A binder for this site on bacterial nickel superoxide dismutase faces a mixed chemical problem. The surface is largely helical, with acidic side chains and lysines interspersed among leucine, proline and tyrosine. Burying a charge costs it the company of water, so a binder must offer polar partners while still fitting the nonpolar patches.

The target sequence is: MLHKLIDWYDKTVGVEPVSAHCDIPCKIYDPSAAQIAALSVLRFMDLIADVEKKGNLSVADQAELVRLTLQKEEHAEIAKHEIRVIWGDYIKQPHIDKYPDVHSLAHSIMMAGSACKQGLDRANGEKLLKLINEFAELFWATKDVSTFTATSPYPPNETVVYPKLN

The starting binder, a nanobody, is: QVQLVESGGGLVQPGRSLRLSCAASGYDIDISRSAWYRQAPGKQRELVASITVDGITYYADSVKGRFTISRDNGKNTVYLQMNSLKPEDTAVYYCNVGYPNYWGQGTQVTVSS

Predicted complex (target, then binder):
Amino acid sequence: MLHKLIDWYDKTVGVEPVSAHCDIPCKIYDPSAAQIAALSVLRFMDLIADVEKKGNLSVADQAELVRLTLQKEEHAEIAKHEIRVIWGDYIKQPHIDKYPDVHSLAHSIMMAGSACKQGLDRANGEKLLKLINEFAELFWATKDVSTFTATSPYPPNETVVYPKLN
Amino acid sequence: QVQLVESGGGLVQPGRSLRLSCAASGYDIDISRSAWYRQAPGKQRELVASITVDGITYYADSVKGRFTISRDNGKNTVYLQMNSLKPEDTAVYYCNVGYPNYWGQGTQVTVSS
Repeated sequence: MLHKLIDWYDKTVGVEPVSAHCDIPCKIYDPSAAQIAALSVLRFMDLIADVEKKGNLSVADQAELVRLTLQKEEHAEIAKHEIRVIWGDYIKQPHIDKYPDVHSLAHSIMMAGSACKQGLDRANGEKLLKLINEFAELFWATKDVSTFTATSPYPPNETVVYPKLN
Repeated sequence: QVQLVESGGGLVQPGRSLRLSCAASGYDIDISRSAWYRQAPGKQRELVASITVDGITYYADSVKGRFTISRDNGKNTVYLQMNSLKPEDTAVYYCNVGYPNYWGQGTQVTVSS
């Protein structure tokens, strides 16, 4: 039932990810955009679960589920996109010489992001965030910046890798 | 205090196996990447294998199919199973946890007739 409403909305509106980067090199790279997008995926999964718990869903509830699902899919694609930008434009041969496993990590993030688009299993969102956090740690390592972990100070209150910028 | 202690190195004949262990203390290995690097005499340190927090593995081409990285989060320990050892695997093997954060002191592996 829900997927029929989502299919209608997608065909009618045309949902495309918004590119975060321009045709001109901005040379600003930060994994936080990907981390926030992954946190948003988990948040939308939790909100969808809350609506599902109501049972006997009104038309307004069904419209909310469609909107939440589209937002989840959009943010999963944003997370993939932000990682692709850093991986494709910032990561160069000297970085790859140190961390040749960066390619398998980035590909695993693409797979995890696709799983988050295709389903509602929270475990997929948790995996996406964990892998993006490792990518963030790698990114900061290429800048000679140490990192630490902490619980994000907003829902879904997940563990996030932060730079020690002093 | 973070401490990584490698063990399990030694002298072995070609074709034999060794299992390296890296016991971590003061650092929880389930929050970041774990890796094994090696350094042969006169060469730069190179990545041999790594494992993500979610269990996704990477292997250098020279060891793929012969080496297996694993970890036991309950024992806070990282392993490297090295099968079908060759003389070119001779090196000091280093445990590494996190991207460039913590390193062990190394354990010697020598493969010779």

Residues are numbered sequentially along each chain, without an antibody numbering scheme. All structures and binding effects here come from computation, with no laboratory measurement behind them.

At the start, the binder's R33 forms a salt bridge with target D101, and its S50 hydrogen-bonds to the same residue. Binder L47 and Y58 rest against target P100 and D101, CDR2 lies along target K127 to E134, and CDR3 reaches target L138 and A141. Each round is compared with the parent, the best design so far.

## Round 1: G98K and P100N

With G98K and P100N in CDR3, the modelled complex seems more tightly bound. The glycine only grazed target E137, whereas the lysine forms a salt bridge with it and hydrogen-bonds to target T147. The asparagine keeps proline's contact with target A141 and adds hydrogen bonds to that residue's backbone and to target D144. Binder Y99 also gains a hydrogen bond to target E134.

Both swaps bring polar partners to a polar surface, though their contributions cannot be separated. Both carry forward.

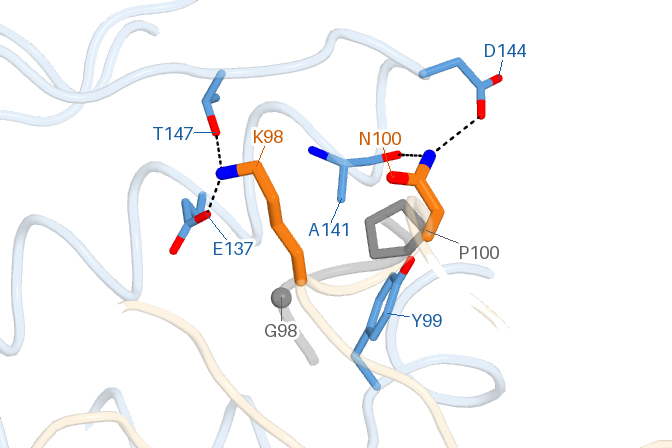
G98K and P100N near target E137, A141, D144 and T147, with old side chains gray, new ones orange and target residues blue. Only one of the repeated predictions is pictured each time, with dashes for its possible hydrogen bonds; some don't hold up in repeat predictions, and the text doesn't count them.

## Round 2: Y99A

Assuming the binder acquires Y99A, the complex is predicted to be less stable. This CDR3 tyrosine lies against the target's own Y99, along with E134, E137, L138 and A141, and hydrogen-bonds to E134. Alanine reaches only E137 and L138. The lost coverage and hydrogen bond probably explain the decline, and the parent stays.

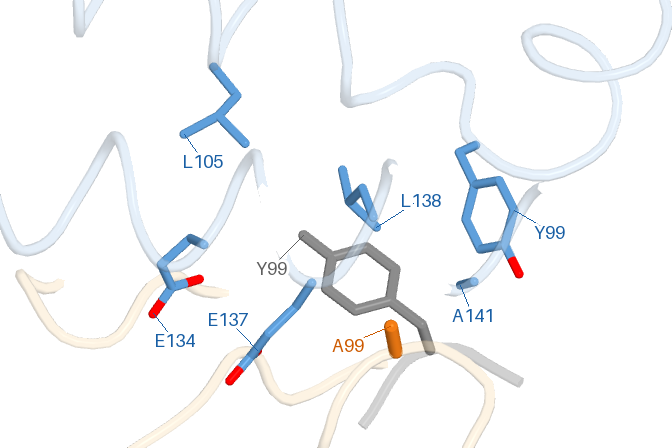
Y99A beside target Y99, E134, E137, L138 and A141.

## Round 3: R33V and D54W

Swapping in R33V in CDR1 and D54W in CDR2 probably leaves the binder far looser than the parent. The old side chains made salt bridges, R33 with target D101 and D54 with target K127, and neither replacement is charged. The variant has no reliable docked position, so its contacts are unknown and neither swap can be singled out. Both are dropped.

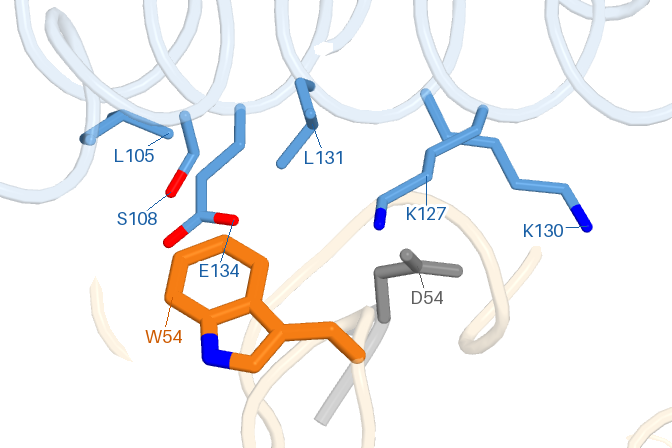
D54W near target K127, K130, L131 and E134.

## Round 4: I31K

If I31K were made in CDR1, binding would probably improve. Isoleucine and lysine alike only brush target E137, so the contacts do not explain the gain. Lysine may suit the acidic neighbourhood or tolerate water better, but that is conjecture. The swap joins the parent.

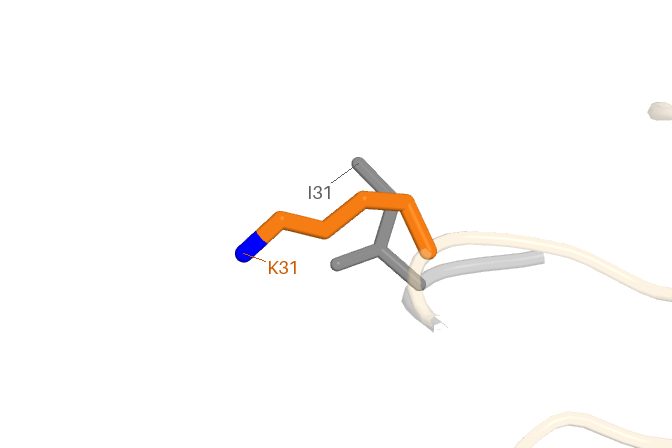
I31K, with no target residue near enough to be drawn.

## Round 5: D30S

For D30S, also in CDR1, predicted affinity stays about level with the parent. Neither residue touches the target consistently, which may be why removing the charge matters little. Binder K98 picks up a hydrogen bond to the backbone of target T147 without evident benefit. The parent keeps D30.

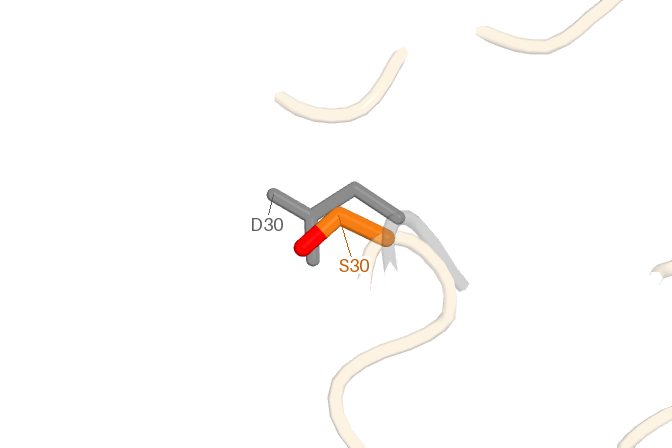
D30S, with no target residue within drawing range.

## Round 6: R33K and Y99R

Modelled together, R33K and Y99R appear to impair binding severely. In the parent, both positions touch target Y99, while R33 pairs with target D101 and the tyrosine bonds to target E134. No dependable pose emerges for the variant, and it is discarded.

Lysine keeps arginine's charge but has different reach and hydrogen-bonding geometry, and arginine at 99 would bring a charge near target L138. Either could be responsible.

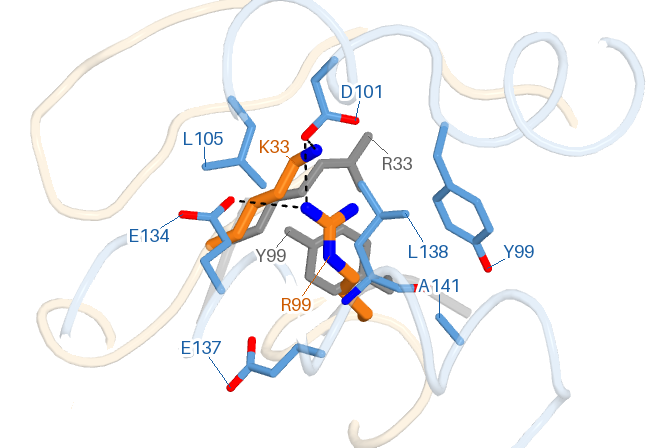
R33K and Y99R among target Y99, D101, E134, E137 and L138.

## Round 7: S32Y and Y58R

With S32Y in CDR1 and Y58R in CDR2, the predicted complex seems much more loosely bound. Position 32 trades a hydrogen bond to target E137 for packing against E137 and T149. At 58, the ring that covered target P100 and D101 gives way to an arginine that bonds to the P100 backbone and touches D101 without a salt bridge.

Crowding at 32 or the loss of a flat ring against proline could account for the drop. Neither swap is kept.

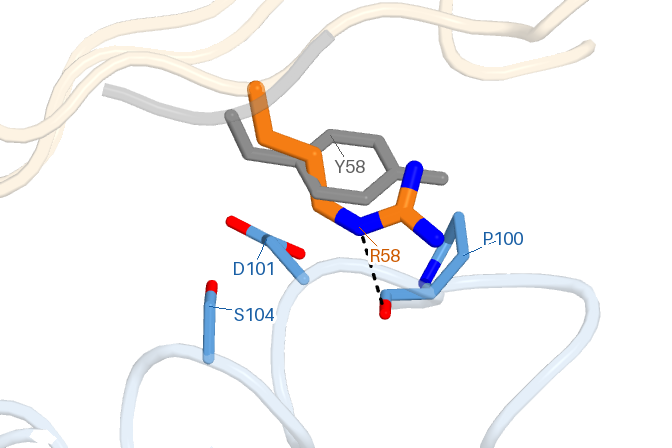
Y58R beside target P100, D101 and S104.

## Round 8: D54Y and Y99V

Should the binder acquire D54Y and Y99V, the complex is expected to be far less stable. D54 sits only loosely by target K127, K130 and L131 in this parent, and tyrosine packs against the lysines without complementing their charge. Valine at 99 touches target Y99 and A141 but loses E134, E137 and L138.

The loss at 99 echoes round 2, although D54Y may contribute. The parent is unchanged.

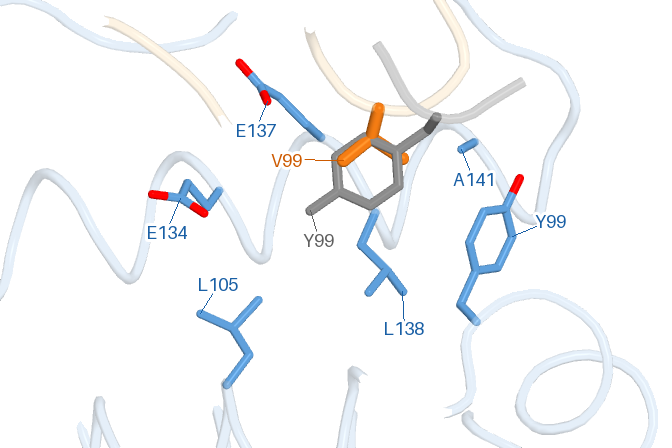
Y99V near target Y99, E134, L138 and A141.

## Round 9: Y99L

Y99L alone likely makes the binder far looser than the parent. Leucine preserves packing with target Y99, E137, L138 and A141 but loses all contact with E134. Hydrogen bonds from binder S32 to target E137 and binder N100 to target D144 also disappear.

Hydrophobic bulk seems insufficient here: alanine, valine and leucine all lack tyrosine's ring and its bond to E134. The contacts do not clearly show why leucine fares worse than alanine. Tyrosine stays.

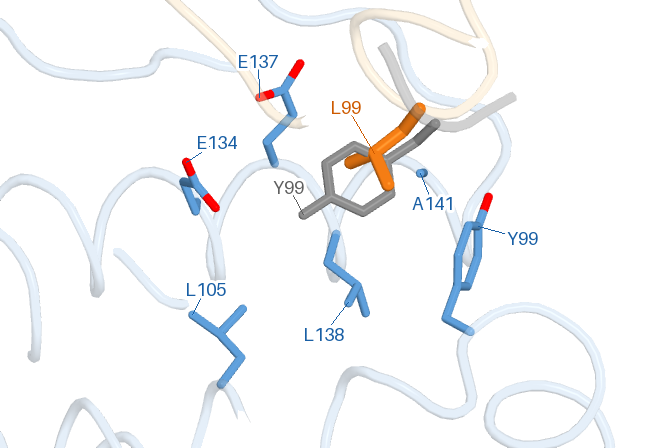
Y99L amid target Y99, E134, E137, L138 and A141.

## Round 10: N100D

If N100D were made, binding would probably be about the same. Aspartate gives up asparagine's hydrogen bonds to target A141 and D144 and puts a like charge near D144. In exchange, it forms a salt bridge with target K98 and a hydrogen bond to target Y99. These effects plausibly cancel, and the parent retains asparagine.

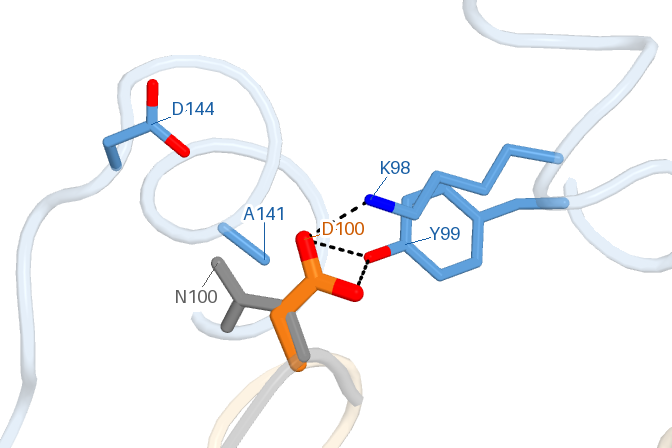
N100D among target K98, Y99, A141 and D144.

## Round 11: N100L

N100L brings a decline in predicted affinity. Leucine packs against target A141, D144 and V145, but its side chain cannot replace asparagine's hydrogen bonds. Together with round 10, this suggests that the position favors a small polar residue, with some freedom in its partners. The swap is dropped.

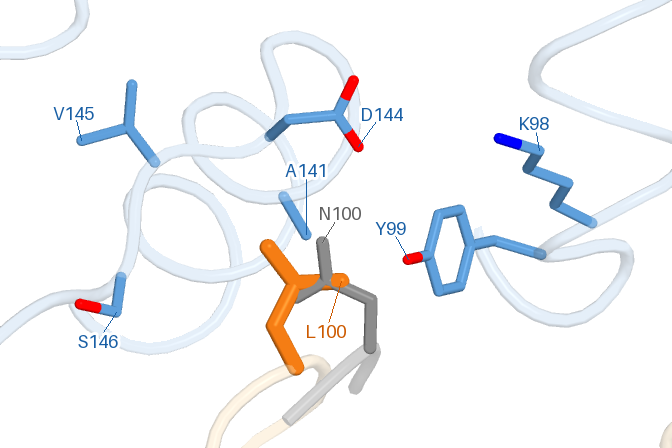
N100L beside target A141, D144 and V145.

## Round 12: R33H and Y99M

In the model, R33H with Y99M appears to weaken binding greatly. Histidine is shorter than arginine and usually neutral, a poor substitute in the salt bridge to target D101. Methionine has no hydroxyl to offer target E134. These explanations rest on chemistry alone, since the variant finds no trustworthy placement. The parent stands.

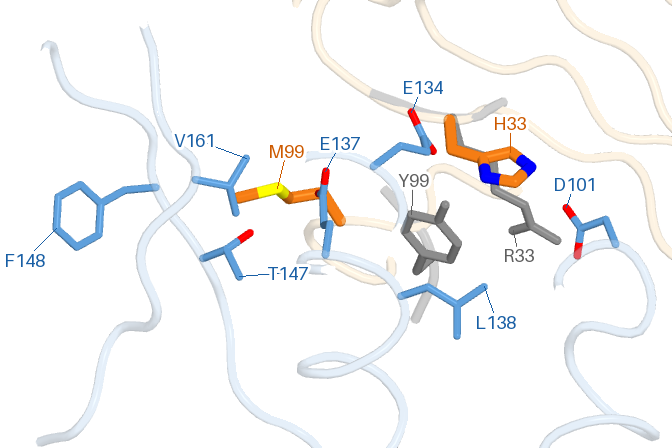
R33H and Y99M laid onto the parent's pose, near target D101, E134, E137 and L138.

## Round 13: R33Y and N100Q

With R33Y and N100Q, the computed complex seems far more loosely bound. Tyrosine at 33 hydrogen-bonds to target D101 and touches E134, but the salt bridge is gone. The longer glutamine bonds to target Y99 in place of A141 and D144. Meanwhile, binder Y99 loses its hydrogen bond to target E134.

Every variant lacking R33 has fared much worse, which suggests that it matters, but each also carried another swap. This pair is discarded.

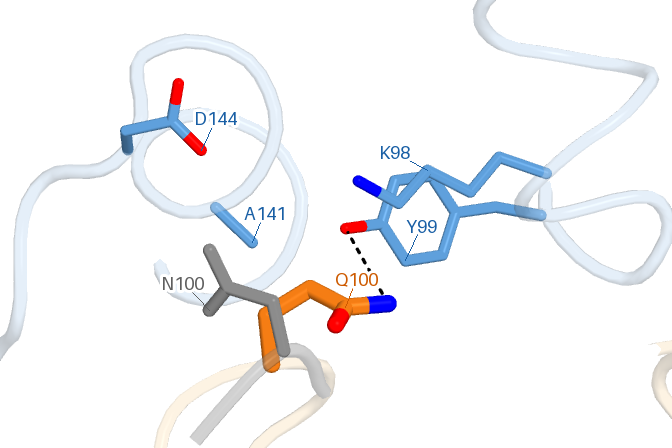
N100Q near target K98, Y99, A141 and D144.

## Round 14: V53A

Assuming the binder acquires V53A in CDR2, the complex should be about as stable as before, by prediction. Valine's backbone hydrogen-bonded to target E134, while alanine only skims K130 and E134. Binder S32 also loses its bond to target E137. Neither bond appears decisive, and the parent keeps valine.

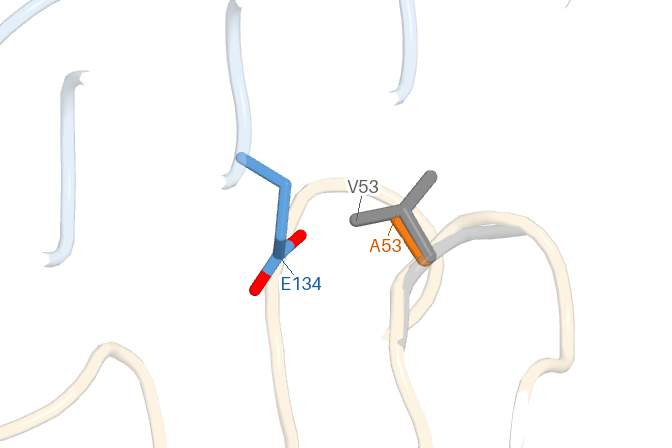
V53A beside target E134.

## Round 15: T52N

T52N in CDR2 likely makes the binder tighter than the parent. Both side chains pack against target E134, so the visible changes lie elsewhere. Binder V53 now packs on target K130 and E134, and binder D54 forms a salt bridge with target K127. Hydrogen bonds from binder S32, K98 and N100 to target E137, T147 and D144, respectively, are lost.

Asparagine may seat CDR2 better against the helix, though these mixed changes leave the cause uncertain. The swap carries forward.

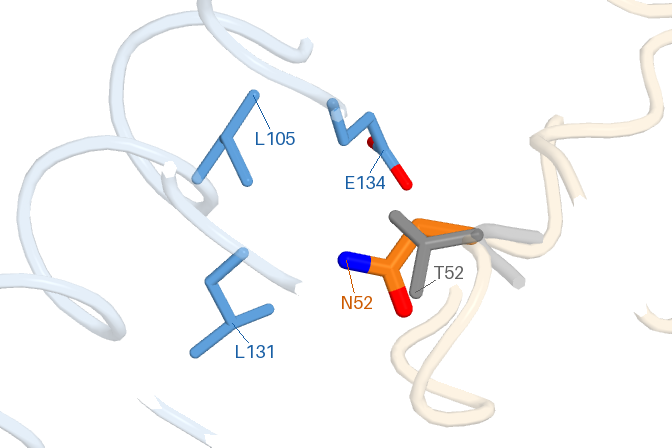
T52N near target L105, L131 and E134.

## What this target favors

The best design combines I31K, T52N, G98K and P100N. It is predicted to bind far better than the starting nanobody, with a confidently modelled interface.

Its sequence is: QVQLVESGGGLVQPGRSLRLSCAASGYDIDKSRSAWYRQAPGKQRELVASINVDGITYYADSVKGRFTISRDNGKNTVYLQMNSLKPEDTAVYYCNVKYNNYWGQGTQVTVSS

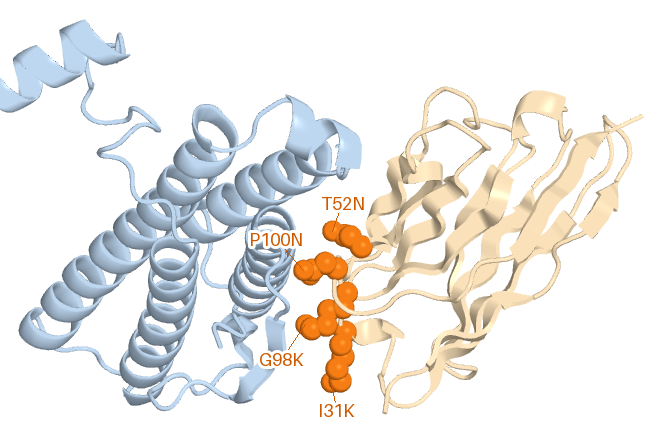
The whole final complex, with the target pale blue, the binder pale orange and the side chains that differ from the start as orange spheres.

The predictions favor a binder that matches this site's charges around a central aromatic contact. The clearest preference is tyrosine at binder position 99, covering target Y99 and L138 while hydrogen-bonding to E134. On either side, they favor lysine at 98, facing target E137, and a small polar residue at 100, beside target A141.

Target D101 is met by binder R33 and S50, with L47 and Y58 packing over it and target P100, while binder Y37 bonds to the backbone of target K98. In CDR2, N52 lies against target E134 and D54 pairs with target K127 and K130. The support for keeping R33, D54 and Y58 comes only from paired swaps, and L47, S50 and Y37 were never varied. Lysine at 31 is favored for unclear reasons, while serine at 30 and alanine at 53 are tolerated.

The predictions argue against aliphatic residues at 99, leucine at 100 and, more tentatively, trading the charged residues at 33 and 54 for neutral ones.